Q: How does a nanobody grip a surface crowded with carboxylates, with only a few hydrophobic side chains among them? That is the problem at this site on a bacterial calcium-binding protein.

The target: MARRVDQGKTRRAHTGPKRLSTRQLNELVEDAILDAHDESEQRVGFHAVLEEHLAVPFTTTILGMSVEVEGVDFNDAEEIVAICRRGRHRQLISLADLPLPSPPPRGWEWVQAYRHWIRGGR

The starting nanobody: DVQLQESGGGLVQAGGSLRLSCAASGSTSRIGIMGWWRQAPGKEREFVARIIGGRLTKLADSVKGRFTISIDSAENTLALQMNRLKPEDTAVYYCFAKGRRRYWGQGTQVTVSS

The predicted pose of the binder on its target:
């Protein structure tokens, strides 16, 4: 969707969940990993903030198909996964790979913080 | 807002077994990990075992094959089965739980006599 160009010098009021700065992401990461002794505990911290803040269910599109995300869990590799449903089928999709819809669900910032943490190798 | 209470410690001969329990109460719904650390006199607290999501276990190398960790989700009770105990297992054993915050129990003494 093309947006019309704003001619004024007004600051855009960024009230939507478009993009977080690195500073904002680092603050969320620090909140999520508070008091953790290793990476497993950090991931548990992310799971806790996601369970608290990520509004479910929400609908997203994967490979052109509409699926409903019902929550988050851990897979056998200790990775955070989204619990996805389409009809009677359930599938676990890595949260790092899950496309977010537009507009994204409440709590989307914690998904971005989790992705930021993974990419930082910490 | 989470309380942890250990039990099951005591004195046992080398080669013997003990089963530790940790009862969790309070706001436990967002606890994602529970486990055990231990501290011998004059030493730093060290990791023993943990369970994530009630099913994904990890044990310290020094206790693998001898200790088993499990959780009874119906009773919010964590257990540590300790077999073939050695004198070097002597320590105060602390239950821990974490979600956003980390919680510790008060500890239970395990003494393994040679």
């Amino acid at each position: 969707m093309a947006r019309r160009v704003d001619q004024g010098k007004t600051r855009r009021a960024h009230t939507g969940p478009k993009r977080l700065s690195t500073r904002q992401l680092n603050e969320l990461v620090e909140d999520a990993i508070l008091d953790a002794h290793d990476e497993s505990e950090q991931r548990v911290g992310f799971h806790a903030v996601l369970e608290e803040h990520l509004a479910v269910p929400f609908t997203t599109t994967i490979l052109g198909m509409s699926v409903e995300v019902e929550g988050v869990d851990f897979n056998d590799a200790e990775e955070i996964v989204a619990i996805c449903r389409r009809g009677r089928h359930r599938q676990l999709i890595s949260l790092a790979d899950l496309p977010l819809p537009s507009p994204p669900p409440r709590g989307w910032e914690w998904v971005q913080a989790y992705r930021h943490w993974i990419r930082g190798g910490r | 807002d989470v309380q942890l209470q250990e039990s099951g410690g005591g004195l046992v001969q080398a080669g013997g077994s003990l089963r530790l329990s940790c009862a969790a109460s309070g706001s436990t719904s967002r606890i994602g990990i529970m486990g055990w650390w231990r501290q011998a006199p004059g030493k730093e607290r060290e990791f023993v075992a943990r369970i994530i999501g009630g099913r994904l276990t990890k044990l310290a190398d020094s206790v693998k094959g001898r200790f088993t960790i499990s959780i009874d989700s119906a009773e919010n009770t964590l257990a540590l089965q300790m077999n073939r105990l050695k004198p070097e297992d002597t320590a105060v054993y602390y239950c821990f739980a974490k979600g956003r915050r980390r919680y510790w129990g008060q500890g239970t003494q395990v003494t393994v006599s040679s």

A: Burying a carboxylate strips away its water, so a binder has to balance polar pairing against packing. All the structures here, and every verdict on binding, come from computation rather than measurement. Numbering runs sequentially along each chain, with no antibody scheme.

Q: In which direction do leucine 56 to tryptophan and arginine 100 to lysine together push binding?

A: Downward, by prediction. In CDR3, Arg100 forms salt bridges with target Asp31 and Glu52 and lies against Ala48 and Val49; Lys100 keeps only Asp31. In CDR2, Trp56 leaves target Glu78 for Asn75 and Asp76. Either substitution could be responsible.

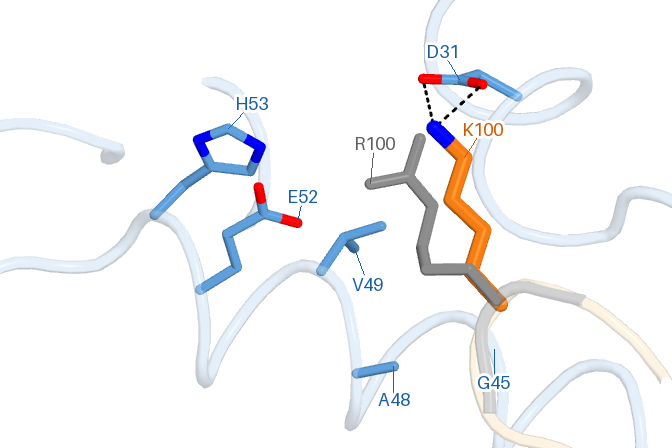
Arginine 100 to lysine, with the old side chain gray, the new one orange, and target residues, including Asp31 and Glu52, blue. Only one of the repeated predictions is pictured each time, with dashes for its possible hydrogen bonds; the text counts only contacts that most of the models share.

Q: Should isoleucine 52 to serine go into the affinity-maturation round?

A: No; it seems to undermine predicted binding severely. Ile52 rests on target Val44 and Phe74, whereas serine hydrogen-bonds to Glu78. That bond probably cannot repay the lost hydrophobic packing.

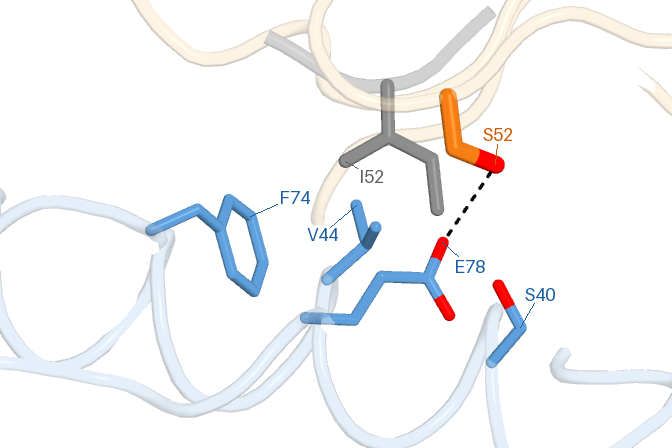
Isoleucine 52 to serine, with target Val44, Phe74 and Glu78.

Q: Does binding survive leucine 56 to asparagine plus arginine 100 to phenylalanine intact?

A: No, it is predicted to weaken sharply. The complex cannot be modelled reliably, so the new contacts are unknown, though phenylalanine has no charge to replace Arg100's salt bridges.

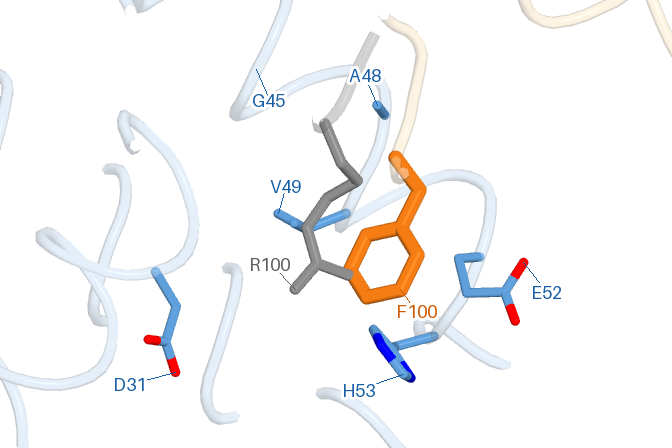
Arginine 100 to phenylalanine, with target Asp31, Ala48, Val49 and Glu52.

Q: Which way does arginine 55 to valine move binding?

A: Down, in the model. Arg55 pairs with target Asp73 and hydrogen-bonds to the Phe74 backbone, while the short, uncharged valine only grazes Asp76. The binder's Ile52 also loses its hydrophobic contacts, suggesting that Arg55 steadies the loop.

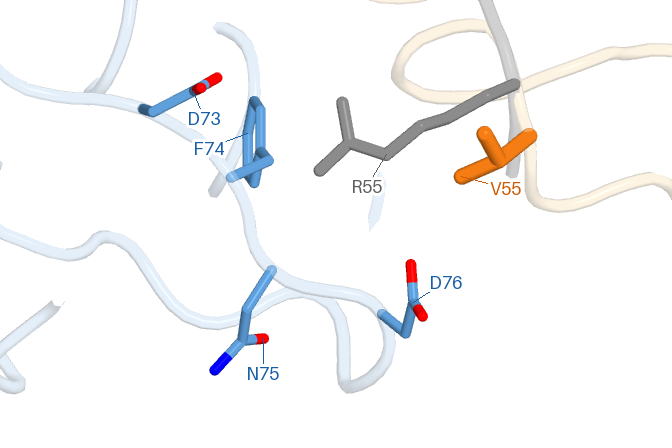
Arginine 55 to valine, with target Asp73, Phe74 and Asp76.

Q: Does leucine 56 to asparagine, on its own, belong in affinity maturation?

A: No; computed binding falls. Leucine sits against target Glu78, asparagine merely brushes that region, and the binder's Arg100 loses touch with target Ala48. The drop is smaller than with Phe100 alongside, so that substitution probably adds harm of its own.

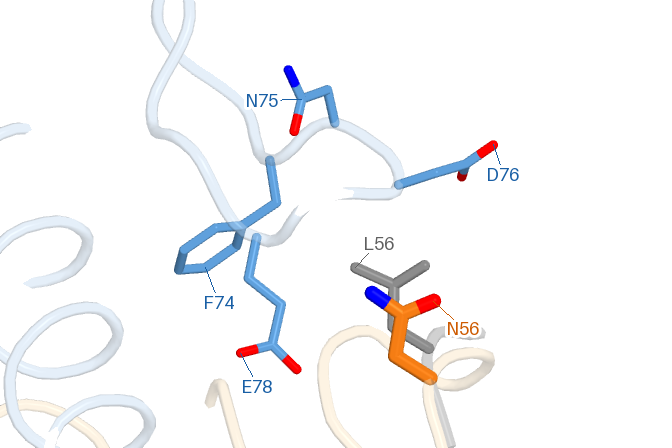
Leucine 56 to asparagine, with target Asn75, Asp76 and Glu78.

Q: Does binding withstand arginine 30 to glycine?

A: Yes, predicted binding is about the same. Arg30, in CDR1, leans on target Glu52 without a salt bridge, and glycine scarcely reaches Ala48. The side chain appears dispensable, but the starting design remains the running best.

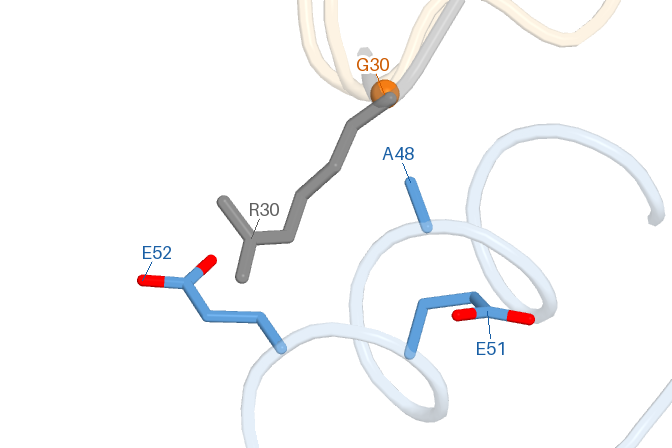
Arginine 30 to glycine, with target Ala48, Glu51 and Glu52.

Q: Where does arginine 102 to tryptophan send binding?

A: Steeply downward, by prediction. Arg102 packs against and hydrogen-bonds to target His37 and forms a salt bridge with Glu41. Tryptophan only rests on Asp35, and the binder's Lys98 loses its bond to the target Leu34 backbone. Bulk seems a poor replacement for this polar network.

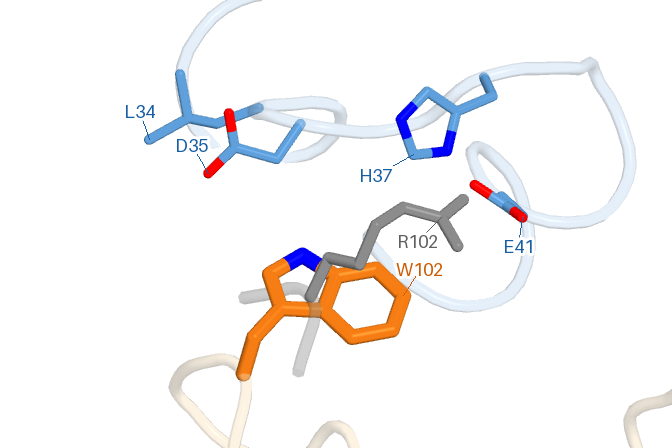
Arginine 102 to tryptophan, with target Asp35, His37 and Glu41.

Q: Is arginine 55 to threonine worth taking into maturation?

A: No; it is expected to reduce binding. Threonine makes no lasting contact, and neighboring Leu56 slips off target Glu78. Like valine, it presumably lacks the reach and charge to engage target Asp73.

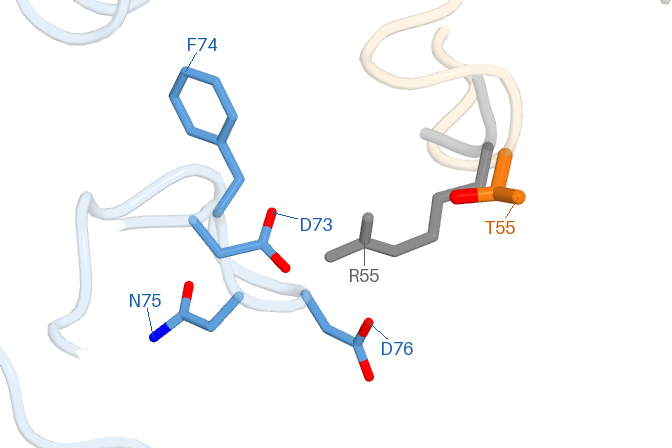
Arginine 55 to threonine, with target Asp73 and Phe74.

Q: Does binding come through phenylalanine 96 to leucine intact?

A: Yes, and it is predicted to improve, making this variant the running best. Both side chains hardly meet target Glu41, so direct contact does not explain the gain. The interface may settle differently: binder Ile33 gains target Ser40 and Glu41, and binder Arg102 gains Asp35, although the binder loses Ile52's hydrophobic contacts and Lys98's backbone partner.

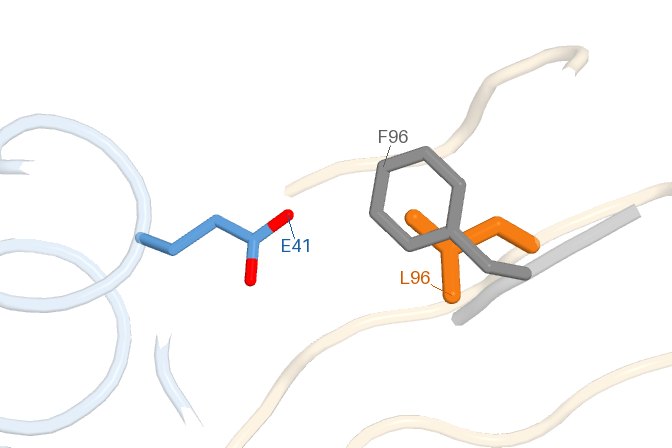
Phenylalanine 96 to leucine, with target Glu41.

Q: In which direction do arginine 30 to leucine and glycine 53 to alanine push binding?

A: Upward, in the model, and both join Leu96 in the running best. Arg30, by now against target Ala48, Glu51 and Glu52, gives way to a leucine touching only Glu52. Alanine's methyl reaches target Phe74, where glycine has no steady contact. That packing may help, but the credit cannot be divided.

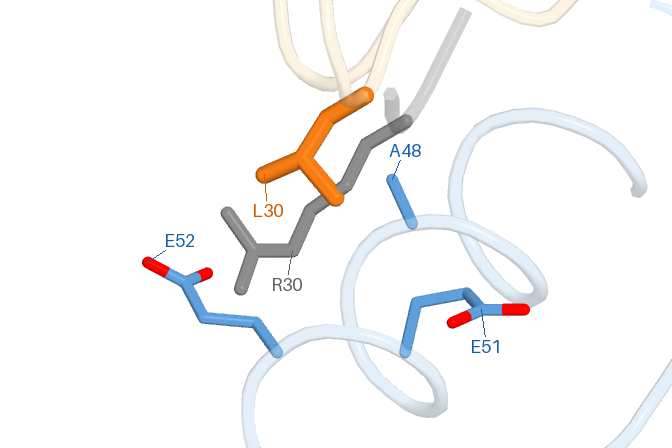
Arginine 30 to leucine, with target Ala48, Glu51 and Glu52.

Q: Should maturation include isoleucine 52 to asparagine?

A: No; predicted binding declines. Packing against target Glu78 becomes a hydrogen bond to it, while binder Arg50 loses target Ser40 and binder Arg55 loses Asp73 and Phe74. As with serine, a polar group seems to serve CDR2 less well than a hydrophobic one.

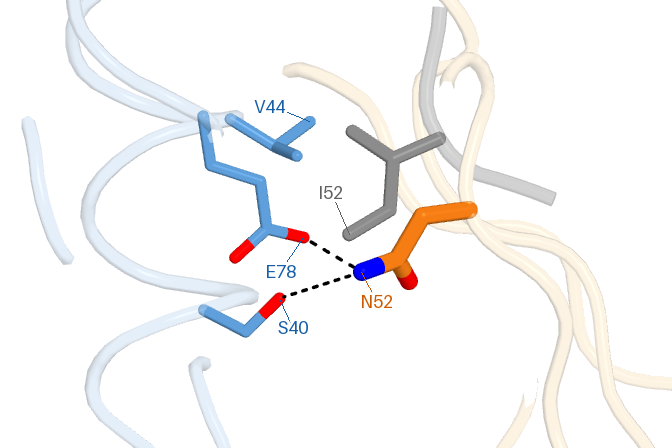
Isoleucine 52 to asparagine, with target Ser40, Val44 and Glu78.

Q: Does binding hold up under isoleucine 33 to valine with lysine 98 to aspartate?

A: No, it is computed to weaken greatly, and no trustworthy arrangement of the complex emerges. In the running best, Ile33 touches target Ser40, Glu41 and Val44, and Lys98 lies against target Ala36 and Glu41. Aspartate may be repelled there, but valine's share is unknown.

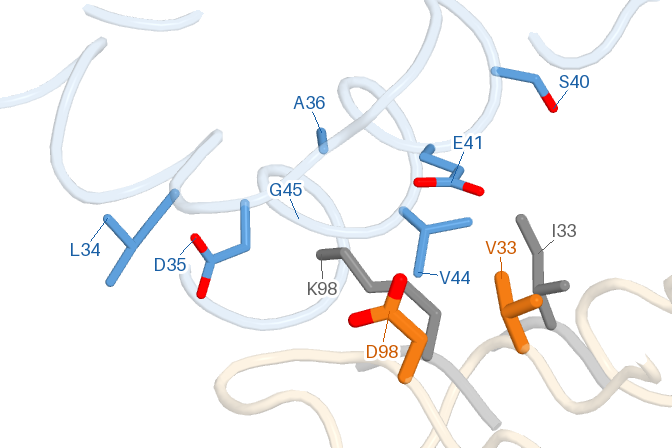
Lysine 98 to aspartate and isoleucine 33 to valine, with target Ala36, Glu41 and Val44.

Q: Which way does arginine 50 to tyrosine shift binding?

A: Nowhere much; the prediction stays put, and Arg50 is kept. Arginine's salt bridge to target Asp38 and hydrogen bond to Ser40 give way to tyrosine packing against Ser40 and Glu41 and hydrogen-bonding to the latter. Binder Lys58 picks up target Ser40 and Glu78, perhaps compensating.

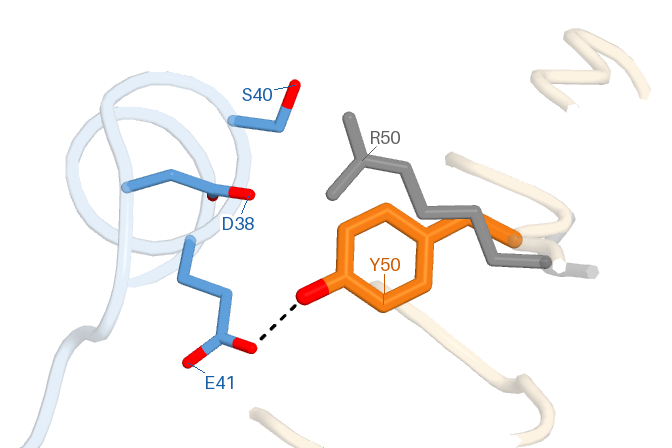
Arginine 50 to tyrosine, with target Asp38, Ser40 and Glu41.

Q: Does isoleucine 33 to methionine merit a place in maturation?

A: Yes; it seems to boost modelled binding and enters the running best. Methionine keeps target Glu41 and Val44 but drops Ser40. Its flexible, unbranched chain may let other binder residues settle: Ile52 moves from target Glu78 back to Val44, Arg50 switches from target Asp38 to Glu78, and Leu30 adds target Glu51.

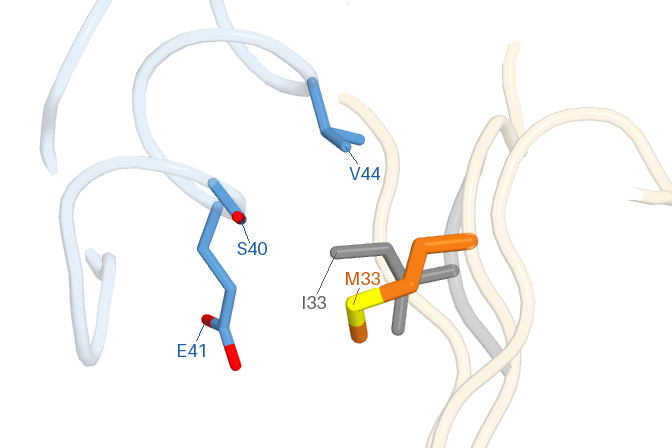
Isoleucine 33 to methionine, with target Ser40, Glu41 and Val44.

Q: Does binding survive methionine 33 to tyrosine together with arginine 55 to tyrosine?

A: It weakens, by prediction. Tyr33 retains methionine's partners, and Tyr55 keeps the bond to the target Phe74 backbone but loses the Asp73 salt bridge. Binder Lys98 also lets go of target Asp35 and Val44. Lost charge fits the other variants at 55, though Tyr33 may contribute.

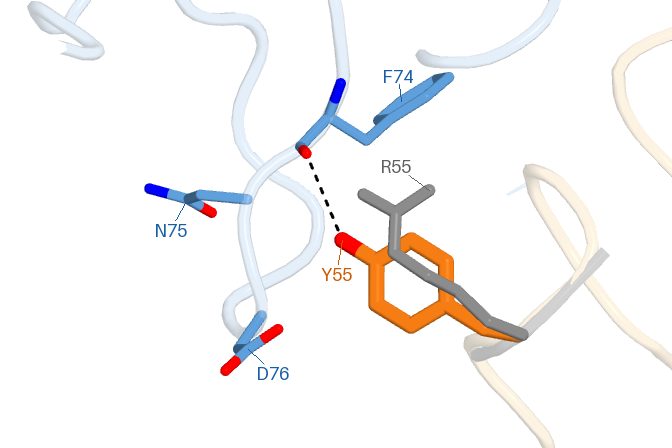
Arginine 55 to tyrosine, with the old binder laid onto the new pose beside target Phe74, Asn75 and Asp76.

Q: In which direction does leucine 56 to lysine take binding?

A: Far downward, in the model. Lysine abandons target Glu78 to lie against Asp76 and bond to its backbone, forming no salt bridge. Binder Arg102 regains target His37, but binder Lys98 loses its bond to the Asp35 backbone. Leucine's fit apparently matters more than added charge.

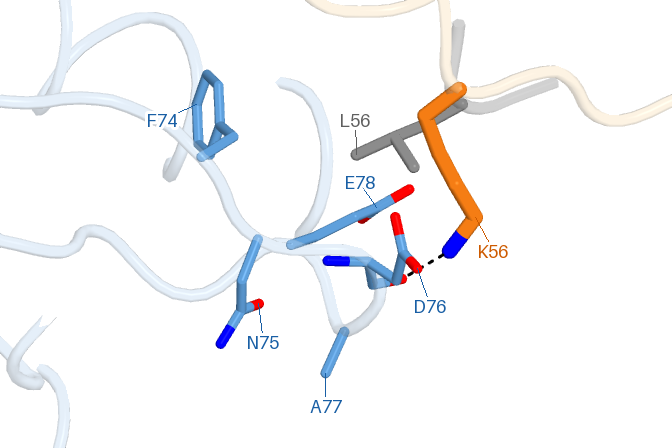
Leucine 56 to lysine, with target Asp76 and Glu78.

Q: Which design comes out best overall?

A: The one carrying Leu30, Met33, Ala53 and Leu96. It is predicted to bind far better than the start, and its interface is modelled with confidence.

Its sequence: DVQLQESGGGLVQAGGSLRLSCAASGSTSLIGMMGWWRQAPGKEREFVARIIAGRLTKLADSVKGRFTISIDSAENTLALQMNRLKPEDTAVYYCLAKGRRRYWGQGTQVTVSS

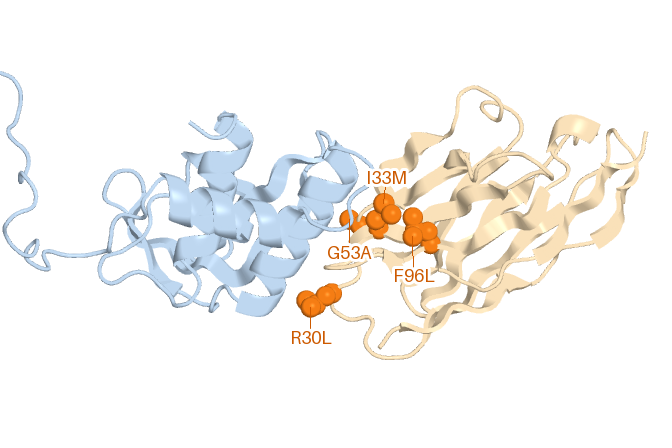
The final complex, with the target pale blue, the binder pale orange, and side chains that differ from the start as orange spheres.

Q: What does this target want from a binder?

A: The predictions favor long, positive side chains placed to meet particular carboxylates: Arg55 for target Asp73, Arg102 for target Glu41, and Arg100 for target Asp31 and Glu52. Lys98 complements them by bonding to the target backbone at Leu34 and Asp35, although the evidence for positions 98 and 100 comes only from paired substitutions.

Among those charges, they favor hydrophobic packing: Met33 on target Glu41 and Val44, Ile52 on target Val44 and Phe74, and Leu56 on target Glu78. Leu96 seems to help indirectly, Leu30 and Ala53 are supported as a pair, and position 50 accepts arginine or tyrosine.

They argue against small polar residues at 52, giving up arginine at 55 or 102, and probably an acid at 98. They also disfavor asparagine or lysine at 56: even on so acidic a surface, a positive charge is not expected to help everywhere.